Client: How does a small helical binder grip a surface where methionines and a phenylalanine lie among amides and charged side chains? It has to cover the greasy patch without stranding the polar groups around it. My target is a cytosolic protein from Bacillaceae.

Target sequence: MAKRDADVHTGYNDLKQVEMFVETAEKMVGQATMQLDPEMLNHAEQAVENARRQLARARQEATGVDGDFLARCEQKLTRAEHQLREAQQ

Starting minibinder: SLRESKEQFIRDVAEVERQVAEIARNILEAGGGSEEAQREARRLARNAADTLKAFAPMFERFERRLA

Predicted complex (target, then binder):
């Protein structure tokens, strides 16, 4: 059986995309909270929303995917979301 | 400091750009140039552009504050 869409969407590439977006959101939240700048916090929130969409897509489209890896991405993103909410109080 | 934060932010943006290029290359190599691989690489580029749009106003905010 040919490895078609699964090869493109699974394994290394899907996980690397999710990891990149989640780590980017973490970095933006960290910078925004360090500066406590309302405009930066708003843009960090947008990056978090983007990462959440990518994580959701990866969970939905996963085939033989490393569930522990995606769970770690979820934990990182959840921590970033919490940090963002605290900075906005 | 604000300058140190700006410099780190610039490095973070450069790293995101590097990772996008690397992942896109891996997608295209894995797909053998197929239309599906090209579609996935374009989807990645679009999603990355959305994220980079969020960086631009943050970078401009740093510049205004340092001026």
């Amino acid at each position: 059986m040919a490895k078609r869409d699964a090869d493109v969407h699974t394994g290394y590439n899907d996980l690397k995309q999710v990891e990149m977006f989640v780590e980017t959101a973490e970095k933006m939240v960290g910078q925004a909270t360090m500066q406590l700048d309302p405009e930066m916090l708003n843009h960090a929130e947008q990056a978090v929303e983007n990462a959440r969409r990518q994580l959701a897509r990866a969970r939905q489209e996963a085939t033989g995917v490393d569930g522990d890896f995606l769970a770690r991405c979820e934990q990182k993103l959840t921590r970033a979301e919490h940090q963002l909410r605290e900075a906005q109080q | 400091s604000l300058r140190e934060s700006k410099e780190q932010f610039i490095r973070d943006v450069a790293e995101v750009e590097r990772q996008v290029a690397e992942i896109a290359r891996n997608i295209l190599e894995a797909g053998g140039g197929s239309e599906e691989a090209q579609r996935e690489a374009r989807r990645l580029a679009r999603n990355a552009a959305d994220t980079l749009k969020a960086f631009a106003p943050m970078f401009e905010r740093f510049e205004r504050r340092l001026a």

Consultant: Every structure and outcome here is a model's prediction, untested by experiment. The binder lays two helices against a mostly helical site. Helix 1 runs along the target's N13, M20 and K27. Helix 2 covers the target's F21, M28 and M40, then ends beside its acidic D37 and E39. Each mutant is made from the running best and compared with it.

Client: What does N26→S do in helix 1?

Consultant: Predicted affinity stays about the same. The binder's asparagine only grazes the target's Y12 and N13, while serine hydrogen-bonds to N13. A bond at the rim may simply replace one to water, for little net gain. The starting design remains the running best.

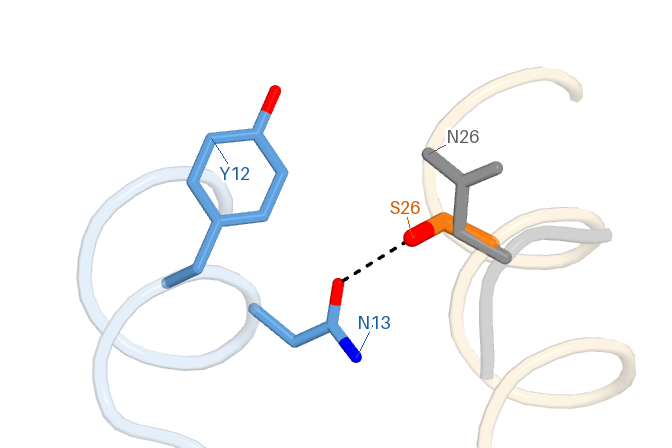
The binder's N26→S change beside target Y12 and N13, with the old side chain gray, the new one orange and target residues blue. Dashes in these pictures mark polar contacts in a single prediction; the text goes by what most predictions agree on, which may be fewer bonds.

Client: And E40→D, in helix 2?

Consultant: It is expected to neither help nor hurt, so E40 stays. The glutamate rests against the target's H9, hydrogen-bonds to Q17 and forms a salt bridge with R57, but also lies near the negative D14. The shorter aspartate keeps no lasting contact, perhaps shedding attraction and repulsion together.

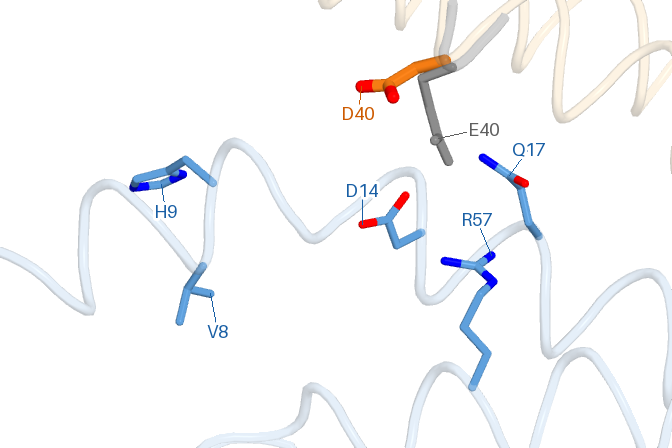
The binder's E40→D change, with target H9, D14, Q17 and R57.

Client: What about reversing the charge with E40→R?

Consultant: This mutant is predicted to bind about as well and is not kept. Arginine gives up the glutamate's contacts, lies against the target's T10 and pairs with D14. With opposite charges nearby on the target, either sign can apparently find a partner.

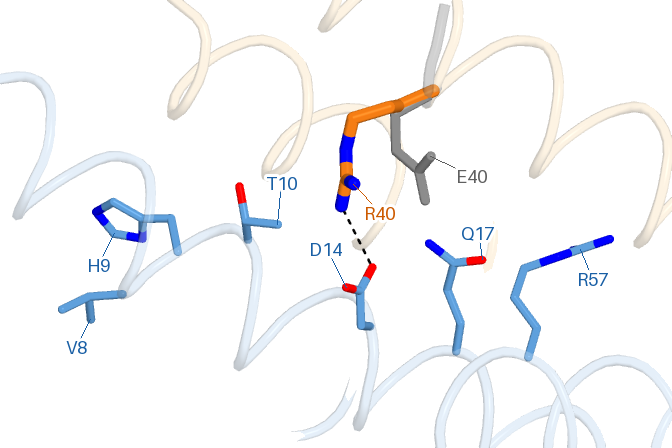
The binder's E40→R change, with target H9, T10, D14, Q17 and R57.

Client: How does F55→M fare, further along helix 2?

Consultant: It is predicted to bind better and becomes the running best. Phenylalanine and methionine both sit against the target's T24 and M28, so the contacts alone don't explain the gain. A flexible chain may follow that surface more comfortably than a rigid ring.

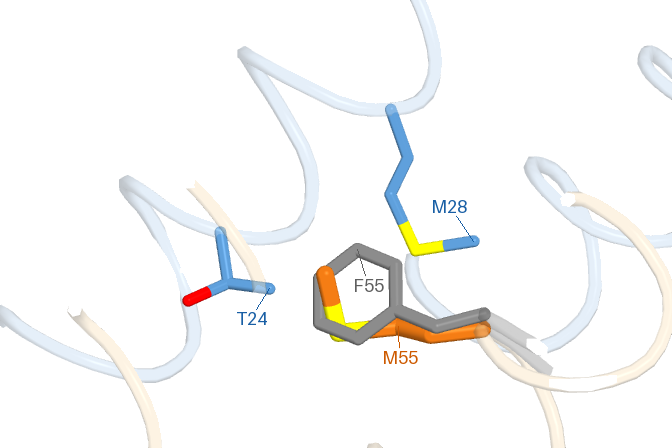
The binder's F55→M change beside target T24 and M28.

Client: What happens with I27→H in helix 1?

Consultant: The change is computed to be roughly neutral, and I27 stays. Isoleucine leans on the target's N13, which histidine only brushes. Other contacts shift: the binder's Q19 gains a hydrogen bond to target E23, for example, while its N47 loses one to target Q54. Such trades may cancel.

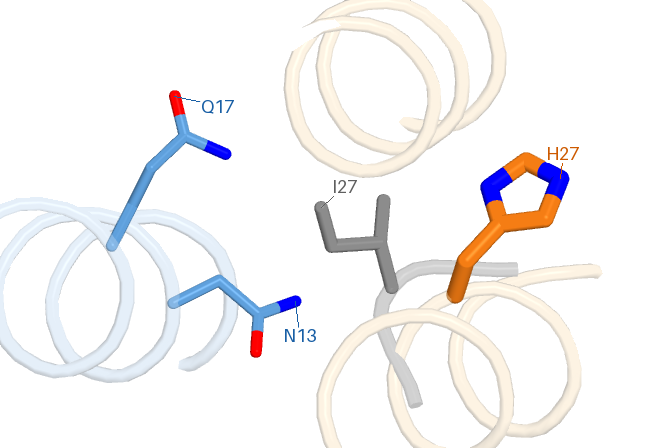
The binder's I27→H change beside target N13 and Q17.

Client: And I23→V, one turn earlier?

Consultant: Predicted affinity decreases, so I23 is retained. Isoleucine lies against the target's K16 and Q17. Valine, a carbon smaller, meets N13 instead, and the binder's V16 loses touch with target T24. The extra carbon probably helps cover the nonpolar stems of the lysine and glutamine.

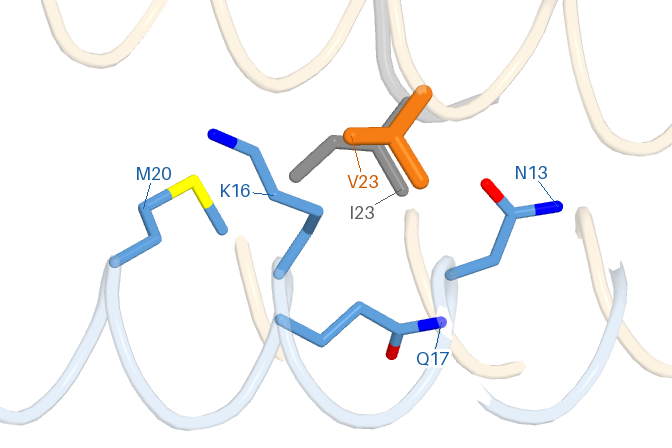
The binder's I23→V change, with target N13, K16, Q17 and M20.

Client: What does N26→S do now that the binder carries M55?

Consultant: Again, predicted affinity hardly moves. Serine turns a glancing contact with the target's N13 into a hydrogen bond, which seems worth little in either background. N26 stays.

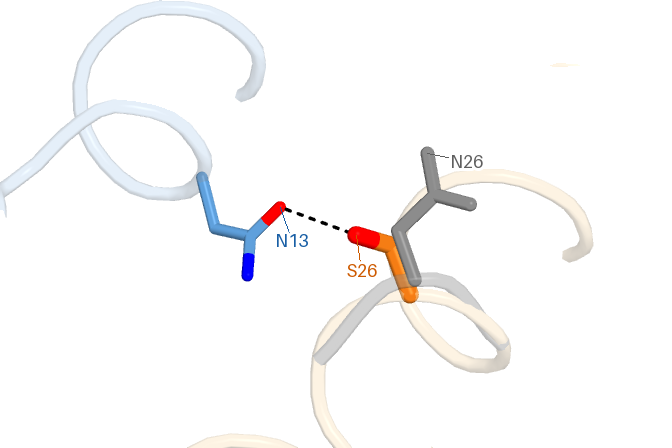
The binder's N26→S change beside target N13.

Client: How about R43→I in helix 2?

Consultant: That is expected to hurt, and it is not carried forward. The binder's arginine lies against the target's R57 despite their like charges, as the flat ends of arginines can. Isoleucine removes the repulsion but finds no stable contact. Binder V16 also loses its packing with target T24, and binder N47 with target Q54. The lost packing may outweigh any electrostatic relief.

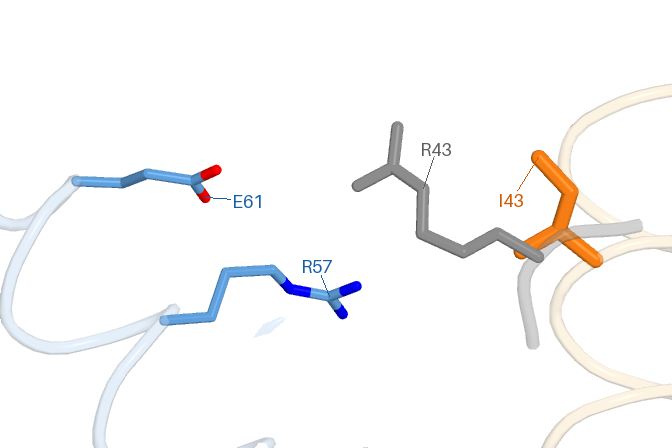
The binder's R43→I change, with target R57 and E61.

Client: What comes of D12→E in helix 1?

Consultant: This mutant is expected to be a weaker binder, so D12 remains. Either acid rests against the target's K27, and the contacts offer no explanation. Possibly the longer side chain costs more to hold still and earns nothing in return.

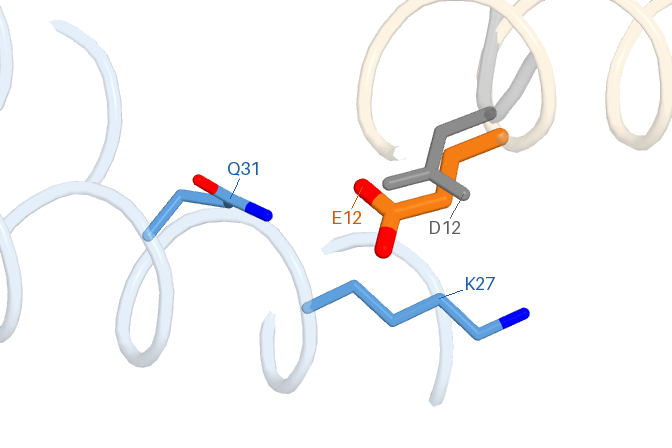
The binder's D12→E change, with target K27 and Q31.

Client: And D50→I, midway along helix 2?

Consultant: Predicted affinity increases greatly, making this the running best, with M55 and I50 together. The binder's aspartate has a backbone hydrogen bond with the target's N50, whereas isoleucine packs against that residue. Binder N47 now makes a backbone hydrogen bond with target N50, binder R43 bonds to target Q17, and binder M58 reaches target Q31. A plausible reading is that isoleucine covers this spot without the cost of stripping water from a carboxylate, while a neighbor supplies the polar partner.

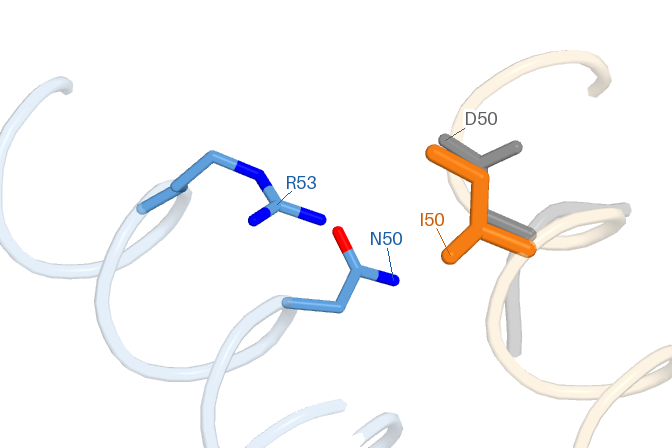
The binder's D50→I change beside target N50 and R53.

Client: What about A30→E, near the end of helix 1?

Consultant: It is predicted to bind much like the running best, which keeps A30. Alanine skims the target's A2 and A6. Glutamate hydrogen-bonds to target N13, but the bond from binder R43 to target Q17 disappears, possibly offsetting it.

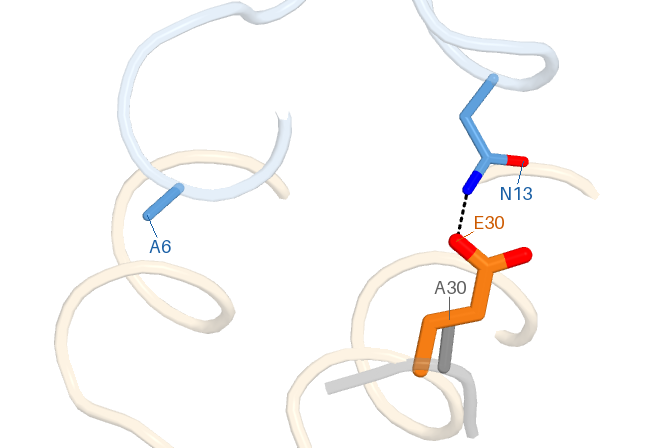
The binder's A30→E change, with target A6 and N13.

Client: How does L2→F do at the other end of that helix?

Consultant: It is computed to be unfavorable, and L2 stays. Leucine scarcely reaches the target's Q35. Phenylalanine settles against it, but binder S5 loses its hydrogen bond to that glutamine. Elsewhere, binder D12 gains a salt bridge with target K27, while binder R43 loses its bond to target Q17. The ring may disturb more than it adds.

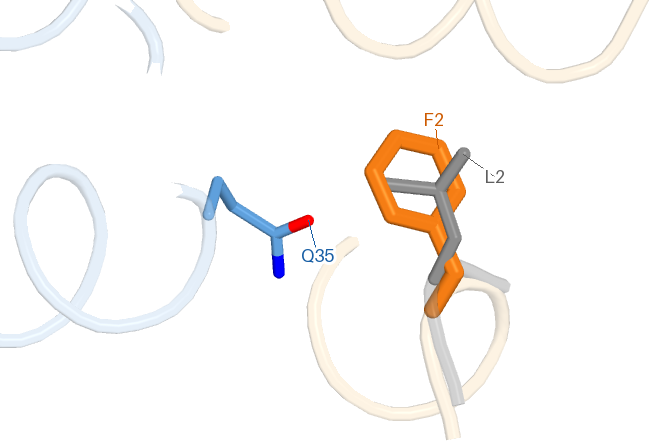
The binder's L2→F change beside target Q35.

Client: And P57→K in helix 2?

Consultant: This change is expected to help, and it joins M55 and I50 in the running best. Proline and lysine both lie against the target's H43. Next door, binder M58 leaves target Q31 and A32 and meets A44, while binder R43 loses its bond to target Q17. Proline lacks the backbone NH that a helix uses for hydrogen bonding, so the benefit may come from a more regular helix. Lysine shows no new salt bridge.

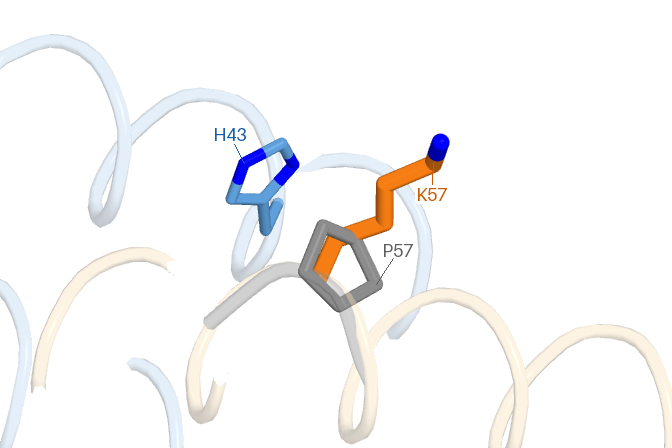
The binder's P57→K change beside target H43.

Client: What does A30→G do?

Consultant: Predicted affinity is essentially unchanged, so alanine stays. In this background it only brushes the target's N13, and glycine has no persistent contact. The methyl group seems to contribute little to the interface.

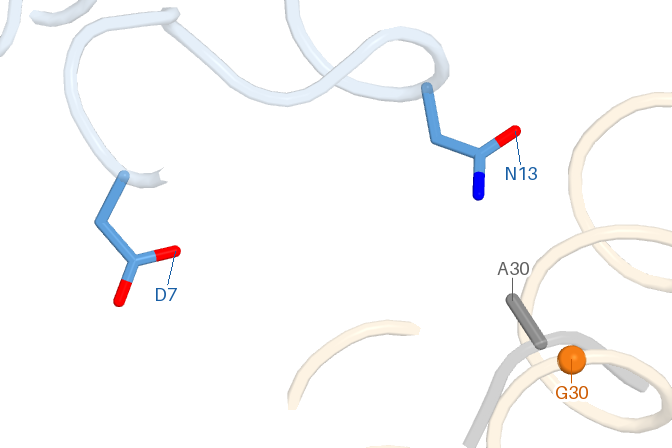
The binder's A30→G change, with target D7 and N13.

Client: How about R61→N, late in helix 2?

Consultant: The mutant is predicted to bind far worse and is set aside. Arginine stretches across the target's D37, E39 and M40, forming salt bridges with the acids. The short, neutral asparagine keeps only the M40 contact. Losing charge and reach at this acidic patch is the likely cause, and a new hydrogen bond from binder R43 to target Q54 does not make up for it.

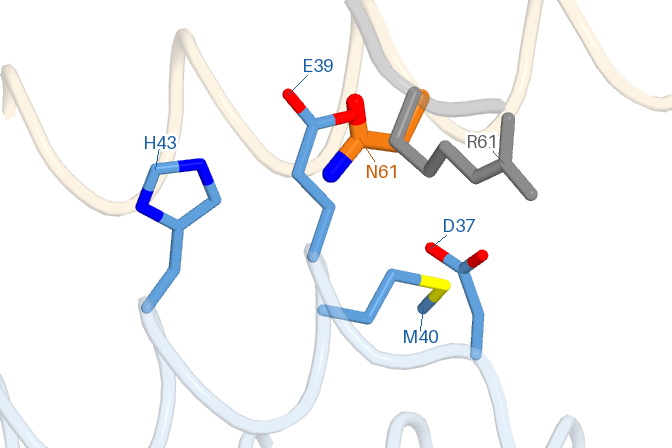
The binder's R61→N change, with target D37, E39, M40 and H43.

Client: And N47→D, in the same helix?

Consultant: It is computed to make little difference, so N47 remains. Aspartate preserves the hydrogen bonds with the target's N50 and Q54 and adds a salt bridge with R57, but loses asparagine's contact with F21. Binder R43 also regains its bond to target Q17. The polar gains may just repay the lost packing and the cost of partly burying a charge.

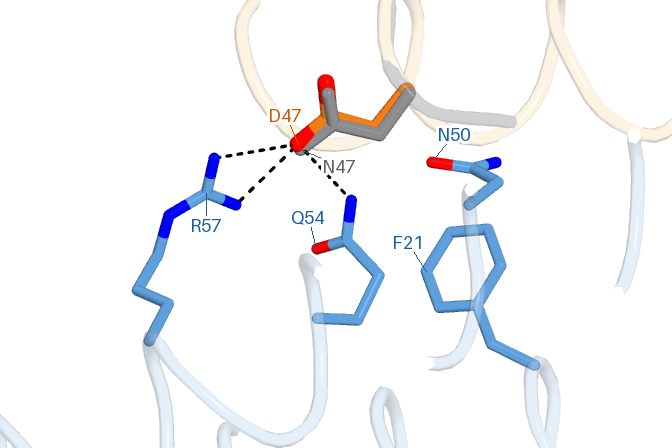
The binder's N47→D change, with target F21, N50, Q54 and R57.

Client: Which design comes out best overall?

Consultant: The one combining F55→M, D50→I and P57→K, all in helix 2. It is predicted to bind far better than the start, and its interface is modelled with confidence.

Its sequence: SLRESKEQFIRDVAEVERQVAEIARNILEAGGGSEEAQREARRLARNAAITLKAMAKMFERFERRLA

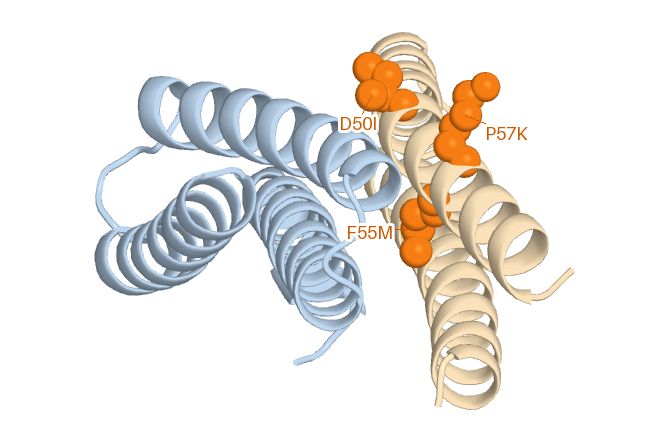
The whole final complex, with the target pale blue, the binder pale orange and the side chains from D50→I, F55→M and P57→K as orange spheres.

Client: So what does this target want from a binder?

Consultant: The predictions favor a largely nonpolar middle, with isoleucine at binder position 50 against target N50, methionine at 55 against target T24 and M28, and isoleucine at 23 along target K16 and Q17. The binder's L44, T51, M58 and F62 extend the cover over target F21, M28 and M40, though no mutant tests them.

At the target's acidic D37 and E39, they favor a long, positive side chain at binder position 61, with the untested R64 and R65 pairing alongside. They also favor lysine over proline at binder position 57, and keeping arginine at 43. Binder positions 26, 27, 30, 40 and 47 tolerate the changes tried, but new hydrogen bonds or salt bridges there bring no clear predicted gain.

On the binder, the predictions argue against aspartate at 50, phenylalanine at 2 or 55, trimming I23, lengthening D12 and, emphatically, trading R61 for a short, neutral side chain.